Engineer: The target is a DUF1971 domain-containing protein from Sphingomonadales: MTANRFALPEAVTSYRRIGPFTSANLPGGLLREHRLKEGNWGRVEVKSGSIGFVWDDDGADKGGVAVVRARQTIIVPPTVPHHLQSLGEEFELEIEFLSEG

The starting binder is this nanobody, numbered sequentially rather than by an antibody scheme: QVQLQESGGGLVQAGGSLRLSCAASGGTSSIYRMGWFRQAPGKEREFVAASYWNGGSTYYADSVRGRFTISRDNAKNTVYLEMNSLKPEDTAVYYCAALILPLDGELDPEFYPFWGQGTQVTVSS

The two are predicted to dock like this:
């Protein structure tokens, strides 16, 4: 169970889903600080295993590792810096992107 | 998964022109942006040009602005790089790459999960 820091706005619409990703094909840049472009929300869905998620902005959650496990999701708002972190185990995840119309 | 294949490289005299092609296949609906990068011997891979897959803005490195043009043929799932007024410093292996994420890091090659094999461009004086 993950306590999501952010919730999807009611007015967003899914426009793309990518994956599945494992350690073998996850783009390496996702393991370094990055952020989504304005207008783009993400929903990371872990299908199996687990992965760490780290917020990099100056908020209260900076530097803490949230463990996202199978059947859990984490919501990523536009422009907020973050990165994924390997926990040393196998994982499979998908990413859904949503935008305001 | 997305597969990319470059073509059109070769030897050309300074001041000449070449057109590179990058054909995309395999899951192209996941592509957000296409990019061209290049790598000269002994140097790091550097950004050249990028275009959104579904239309929109194009971007160019300062060193090629005004000489290179990126374009796209939707029917063929192909992105082109038209290179004019070529200089010896443009000599490099040119790579096509596909970005699948809407990130602010789109000029950084580490965010591109899919790459072609590269095509050599050699500009002689």
């Amino acid at each position: 169970m993950t306590a999501n820091r952010f919730a999807l706005p009611e007015a967003v619409t899914s426009y793309r889903r990518i994956g599945p990703f494992t350690s073998a094909n996850l783009p390496g840049g996702l393991l370094r600080e990055h952020r989504l472009k304005e207008g783009n929300w993400g929903r990371v869905e872990v299908k199996s295993g687990s992965i760490g998620f780290v917020w990099d902005d100056d908020g209260a959650d900076k530097g803490g590792v949230a463990v996202v496990r199978a059947r859990q999701t984490i919501i990523v708002p536009p422009t907020v810096p973050h990165h994924l972190q390997s926990l040393g185990e196998e994982f499979e995840l998908e990413i859904e992107f949503l935008s305001e119309g | 998964q997305v597969q990319l294949q470059e073509s059109g490289g070769g030897l050309v005299q300074a001041g000449g022109s070449l057109r590179l092609s990058c054909a995309a296949s395999g899951g192209t609906s996941s592509i957000y942006r296409m990019g061209w990068f290049r790598q000269a011997p002994g140097k790091e891979r550097e950004f050249v040009a990028a275009s959104y897959w579904n239309g929109g803005s194009t971007y160019y490195a300062d060193s090629v602005r005004g000489r290179f043009t990126i374009s796209r043929d939707n029917a063929k799932n192909t992105v082109y790089l038209e290179m004019n007024s070529l200089k010896p410093e443009d000599t490099a292996v040119y790579y096509c790459a596909a970005l699948i994420l809407p990130l602010d890091g789109e000029l950084d090659p580490e965010f591109y999960p899919f790459w072609g094999q590269g095509t050599q461009v050699t500009v002689s004086s």

Analyst: Every structure, gain, loss and neutral effect here is computed rather than measured.

Engineer: Do arginines in place of the binder's Ser30 and Leu101 leave binding intact?

Analyst: No, they impair predicted binding, so the starting design stays the reference. Leu101, in CDR3, packs against the target's Ile18, Leu30 and Phe97, while Ser30, in CDR1, only grazes the target. The mutant has no reliable pose. A charge probably suits that hydrophobic patch poorly, though neither mutation is isolated.

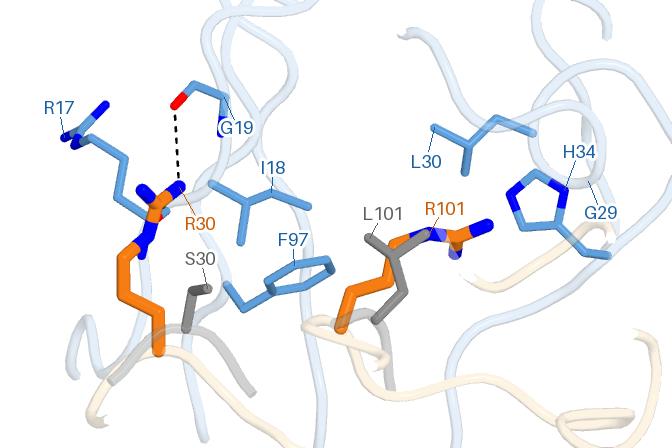
Arginines in place of Leu101 and Ser30, with old side chains gray, new ones orange, and target residues, including Ile18, Leu30 and Phe97, blue. Here and below, any dashes link polar atoms that lie close in one sampled model; the text counts only contacts that most of the models share.

Engineer: Is binding lower or higher with phenylalanine in place of Ile100 in CDR3?

Analyst: Neither; it is predicted to be essentially the same, and the reference stands. Phenylalanine keeps the backbone hydrogen bond to target Arg16 and the packing on Ile18, but loses Phe21. Elsewhere, target Lys37 trades salt bridges with the binder's Asp104 and Glu106 for contacts with its Tyr52.

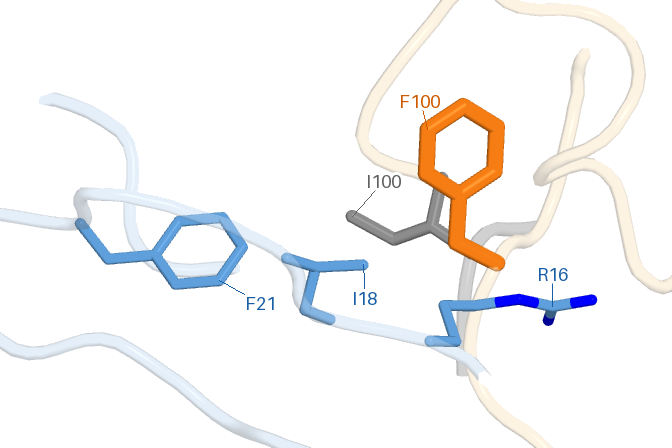
Phenylalanine in place of Ile100, with target Arg16, Ile18 and Phe21.

Engineer: Is tyrosine in place of Asp104 in CDR3 tolerated without loss of affinity?

Analyst: Yes, and predicted affinity even improves, making this the reference. The salt bridge to target Lys37 goes, but the backbone bond to Arg35 stays, and packing extends from Arg35 to Leu36 and Lys37. A broad ring lying along these residues seems worth more than the charge pair.

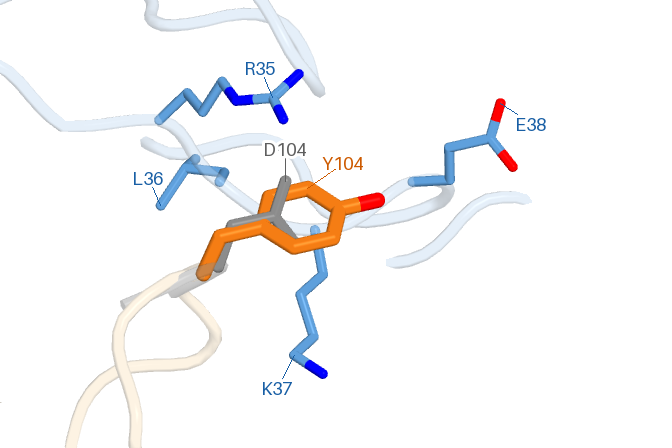
Tyrosine in place of Asp104, with target Arg35, Leu36 and Lys37.

Engineer: Does valine in place of the binder's Ile100 weaken or strengthen the association?

Analyst: It strengthens it in the prediction, and valine is carried forward. The smaller branched side chain still rests on target Ile18, while the backbone bond to Arg16 is lost. These contacts don't explain the gain.

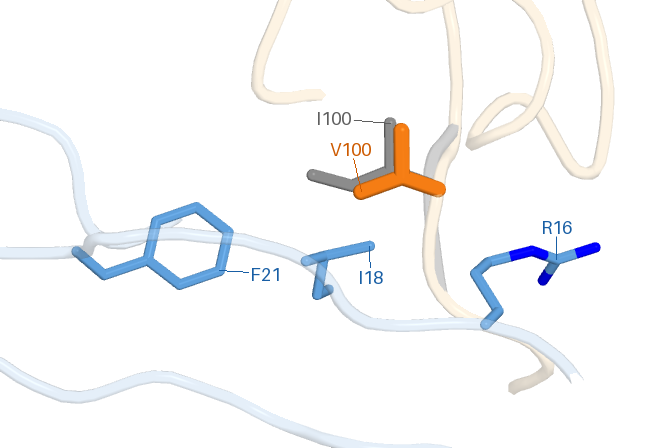
Valine in place of Ile100, with target Arg16, Ile18 and Phe21.

Engineer: Does glutamate in place of Leu103 in CDR3 leave binding intact?

Analyst: No, it severely impairs predicted binding, so leucine stays. Leu103 lies against target Leu36, and the mutant cannot be placed with confidence. A carboxylate probably pays heavily for shedding water at this nonpolar contact.

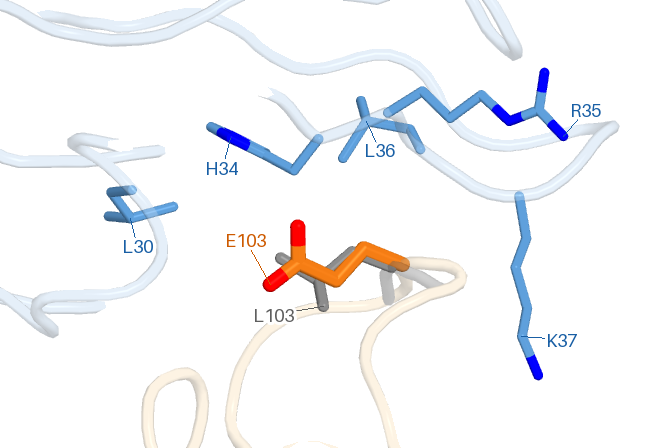
Glutamate in place of Leu103, with target Leu30, His34 and Leu36.

Engineer: Is binding lower or higher with asparagine in place of the binder's Tyr104?

Analyst: Lower, as modelled, so tyrosine stays. Asparagine touches and hydrogen-bonds to target Lys37, but gives up the backbone bond to Arg35 and the packing on Arg35 and Leu36. The small amide apparently covers too little of this loop.

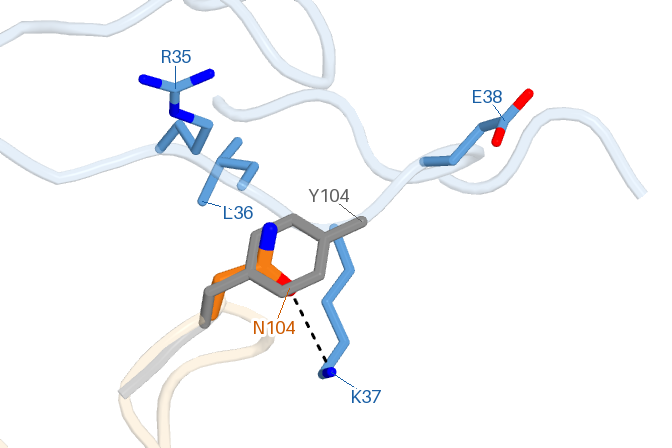
Asparagine in place of Tyr104, with target Arg35, Leu36 and Lys37.

Engineer: Does the mutant with glutamate in place of Tyr32 in CDR1 and methionine in place of Tyr52 in CDR2 weaken or strengthen the association?

Analyst: It strengthens the predicted association and becomes the reference. Where Tyr32 leans on target Arg16 and Lys37, glutamate forms a salt bridge with Arg16. Tyr52 only brushes Lys37, and methionine makes no lasting contact. The binder's Val100 and Tyr104 also gain hydrogen bonds to target Arg16 and the Glu38 backbone, respectively. Charge pairing plausibly helps, but the credit cannot be divided.

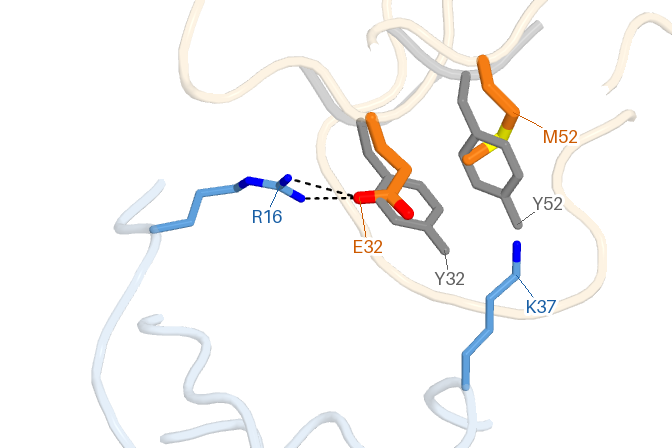
Glutamate in place of Tyr32 and methionine in place of Tyr52, with target Arg16 and Lys37.

Engineer: Are alanine in place of Arg33 in CDR1 and asparagine in place of Gly105 in CDR3 tolerated without loss of affinity?

Analyst: Yes, computed affinity even improves, and both join the reference. Alanine removes a positive charge near target Lys37, and asparagine adds a glancing contact with His34. The binder's Gln1 gains a hydrogen bond to the target's Gly19 backbone and Leu103 reaches target His34, though Tyr104 loses its backbone bond to target Arg35 and its packing on Leu36. Reduced repulsion may help, but neither mutation is tried alone.

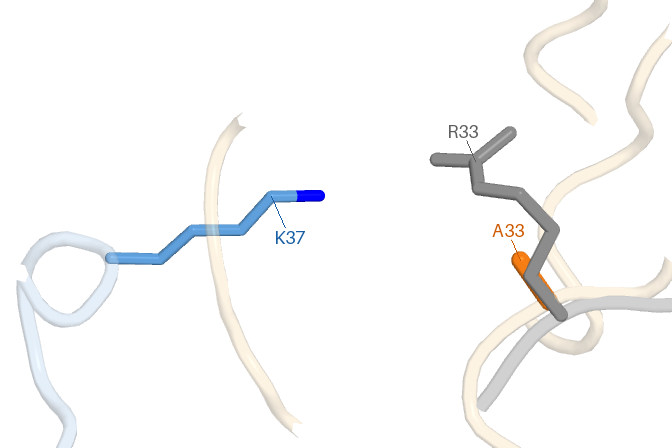
Alanine in place of Arg33, with target Lys37.

Engineer: Do tyrosine in place of Glu32 and valine in place of Pro102 in the binder leave binding intact?

Analyst: No, they impair predicted binding, and neither is kept. Tyrosine contacts target Arg16 and Lys37 but forfeits the salt bridge, and binder Gln1 loses its hydrogen bond. Valine preserves proline's backbone bond to target Lys37 and its packing on Asn40 and Phe97. The lost charge pair or a looser CDR3 could be responsible.

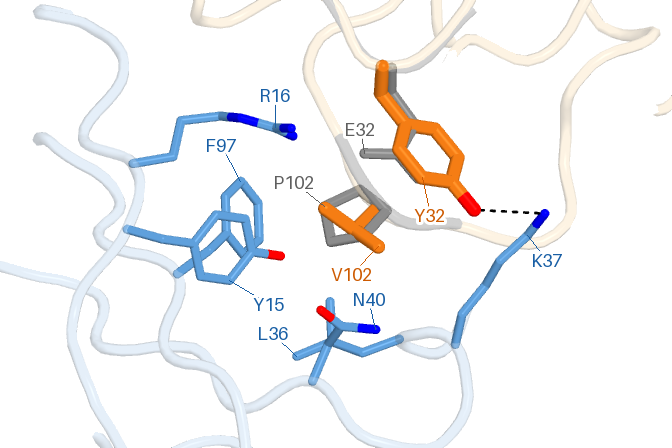
Valine in place of Pro102 and tyrosine in place of Glu32, with target Arg16, Lys37, Asn40 and Phe97.

Engineer: Is binding lower or higher with tyrosine in place of Met52 and aspartate in place of Tyr104 in the binder?

Analyst: Lower, by prediction, so the reference stands. Either residue at 52 only skims target Lys37. Aspartate pairs with that lysine but loses Tyr104's contacts with target Arg35 and Glu38, a possible cause. Lys37 also switches a salt bridge from the binder's Glu106 to its Glu32.

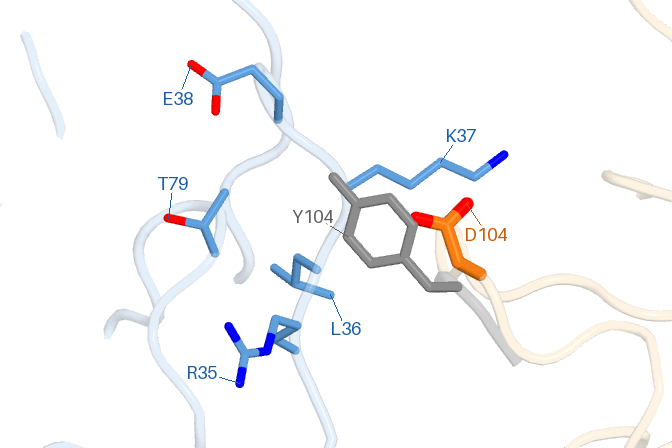
Aspartate in place of Tyr104, with target Arg35, Lys37 and Glu38.

Engineer: Are glycine in place of Pro102 and glutamine in place of Phe111, both in CDR3, tolerated?

Analyst: No, much predicted affinity is lost, and both are dropped. Pro102 sits against target Asn40 and Phe97, and Phe111 against target Gly29, Leu30 and His34. No dependable pose emerges, perhaps because glycine loosens the loop while glutamine removes an aromatic contact.

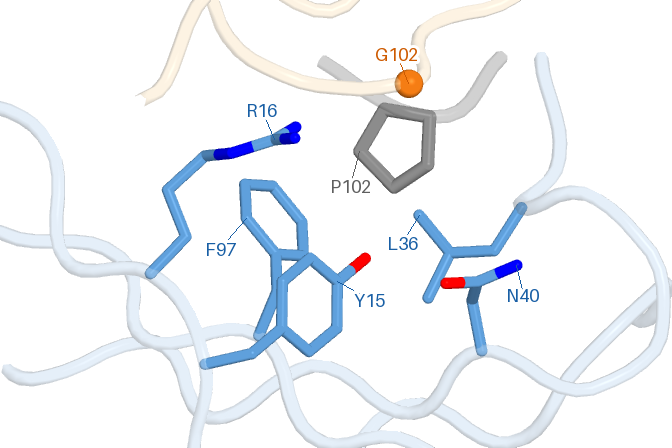
Glycine in place of Pro102, overlaid on the reference pose, with target Asn40 and Phe97.

Engineer: Does aspartate in place of the binder's Tyr104, by itself, weaken or strengthen the association?

Analyst: It weakens the modelled association, so tyrosine remains. A salt bridge to target Lys37 again replaces the packing on Arg35 and the hydrogen bond to Glu38. This mutation alone is enough for a loss, suggesting that coverage matters more than charge here.

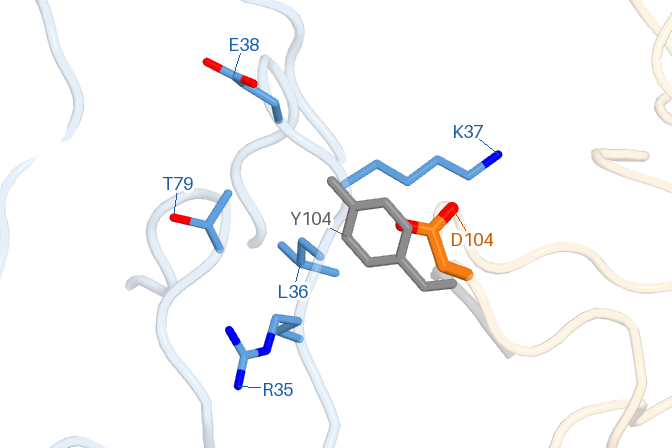
Aspartate in place of Tyr104, with target Arg35, Leu36, Lys37 and Glu38.

Engineer: Do glutamate in place of Tyr104 and methionine in place of Glu110, both in CDR3, leave binding intact?

Analyst: No, predicted binding falls sharply, and neither is kept. Glutamate retains only the packing on target Lys37, which gains a salt bridge with binder Glu32. Methionine keeps the backbone bonds to target Gly28 and Gly29, but exchanges the Arg32 salt bridge for packing. Losses at both positions may add up.

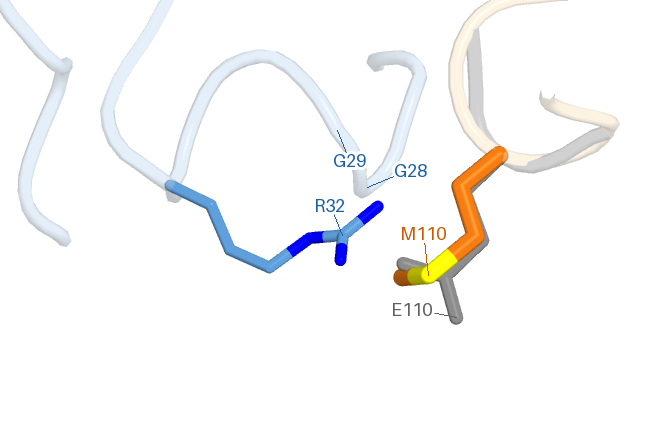
Methionine in place of Glu110, with target Gly28, Gly29 and Arg32.

Engineer: Is binding lower or higher with tyrosine in place of Glu32 in CDR1 and glutamine in place of Pro113 in CDR3?

Analyst: Far lower, as computed, so the reference holds. Tyrosine rests on target Lys37 instead of pairing with Arg16, and glutamine meets target Phe21 where proline meets Pro27. Binder Gln1 again loses its hydrogen bond. Proline's rigid ring may matter, but its share is uncertain.

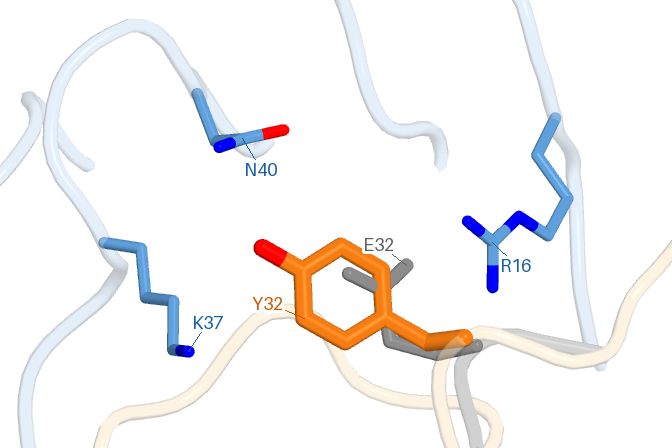
Tyrosine in place of Glu32, with target Arg16, Lys37 and Asn40.

Engineer: Is arginine in place of the binder's Phe111 tolerated without loss of affinity?

Analyst: No, the expected loss is large, and phenylalanine stays. Its ring covers target Gly29, Leu30 and His34, whereas the mutant finds no convincing pose. Arginine probably fits that surface poorly and may be repelled by target Arg32.

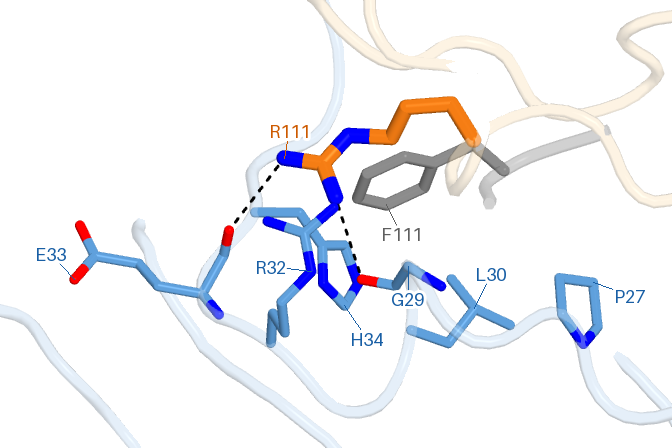
Arginine in place of Phe111, with target Gly29, Leu30, Arg32 and His34.

Engineer: Do glutamate in place of Ser30 and tyrosine in place of Met52 in the binder weaken or strengthen the association?

Analyst: They do neither in the prediction, so the reference is unchanged. Position 30 keeps its backbone bond to target Arg16 while its packing shifts from Arg16 to Ile18. Tyrosine touches and hydrogen-bonds to target Lys37, which loses its salt bridge with binder Glu106. These exchanges may cancel.

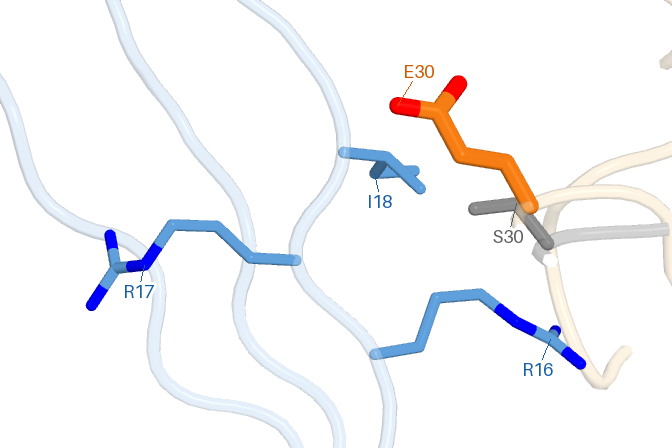
Glutamate in place of Ser30, with target Arg16, Arg17 and Ile18.

Engineer: Does glutamine in place of the binder's Glu110 leave binding intact?

Analyst: Yes, predicted binding is essentially untouched, and the reference keeps glutamate. The backbone bonds to target Gly28 and Gly29 persist, and a hydrogen bond to Arg32 replaces the salt bridge. A neutral polar partner appears sufficient.

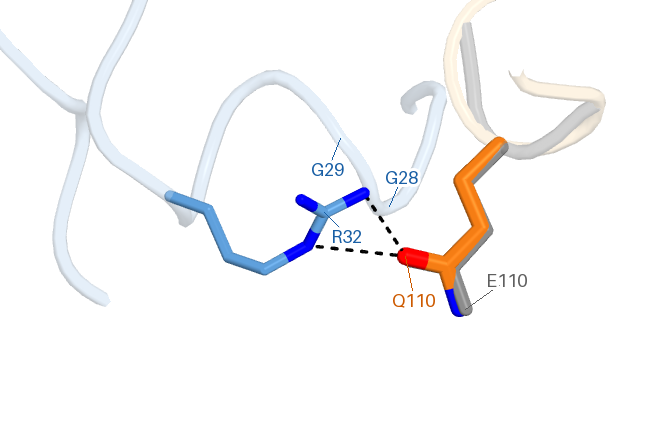
Glutamine in place of Glu110, with target Gly28, Gly29 and Arg32.

Engineer: Is binding lower or higher with leucine in place of the binder's Pro102?

Analyst: Far lower, by prediction, so proline stays. It fits against target Asn40 and Phe97 while its backbone bonds to Lys37, and the mutant has no trustworthy pose. Hydrophobicity alone seems insufficient: leucine may be too bulky or fail to hold the loop's shape.

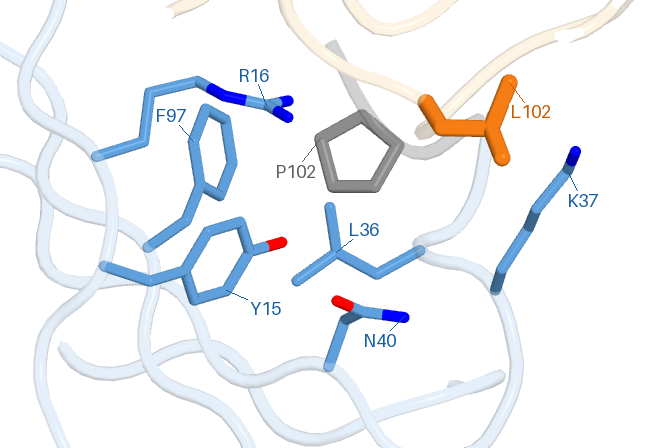
Leucine in place of Pro102, overlaid on the reference pose, with target Lys37, Asn40 and Phe97.

Engineer: Which design is best overall?

Analyst: The current reference, whose mutations give it Glu32, Ala33, Met52, Val100, Tyr104 and Asn105. It is predicted to bind far better than the start, with a confidently modelled interface: QVQLQESGGGLVQAGGSLRLSCAASGGTSSIEAMGWFRQAPGKEREFVAASMWNGGSTYYADSVRGRFTISRDNAKNTVYLEMNSLKPEDTAVYYCAALVLPLYNELDPEFYPFWGQGTQVTVSS

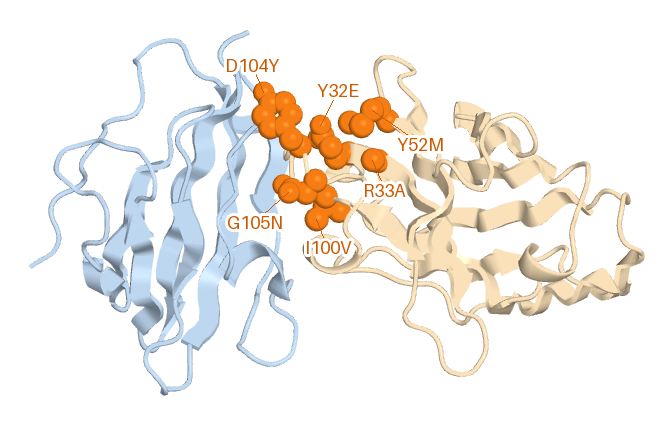
The final complex, with the target pale blue, the binder pale orange and side chains that differ from the start as orange spheres.

Engineer: What does this target want from a binder?

Analyst: The predictions favor a nonpolar CDR3 core: Val100 on target Ile18, Leu101 on target Ile18, Leu30 and Phe97, compact Pro102 on target Asn40 and Phe97, Leu103 on target His34 and Leu36, and aromatic Phe111 on target Gly29, Leu30 and His34. Pro113 on target Pro27 may contribute too.

Around that core, they favor tyrosine at 104 along the target's Arg35 to Glu38 loop, and acidic partners for the target's basic residues: binder Glu32 for Arg16, Glu106 for Lys37, and Asp108 and Glu110 for Arg32. Glutamine serves about equally at 110, support for Glu32 comes only from double mutants, and positions 106 and 108 are untested.

They disfavor glutamate at 103, arginine at 111, leucine at 102, and trading the ring at 104 for a small polar or acidic side chain. Less certainly, they favor keeping positive charge out of binder position 101 and away from target Lys37.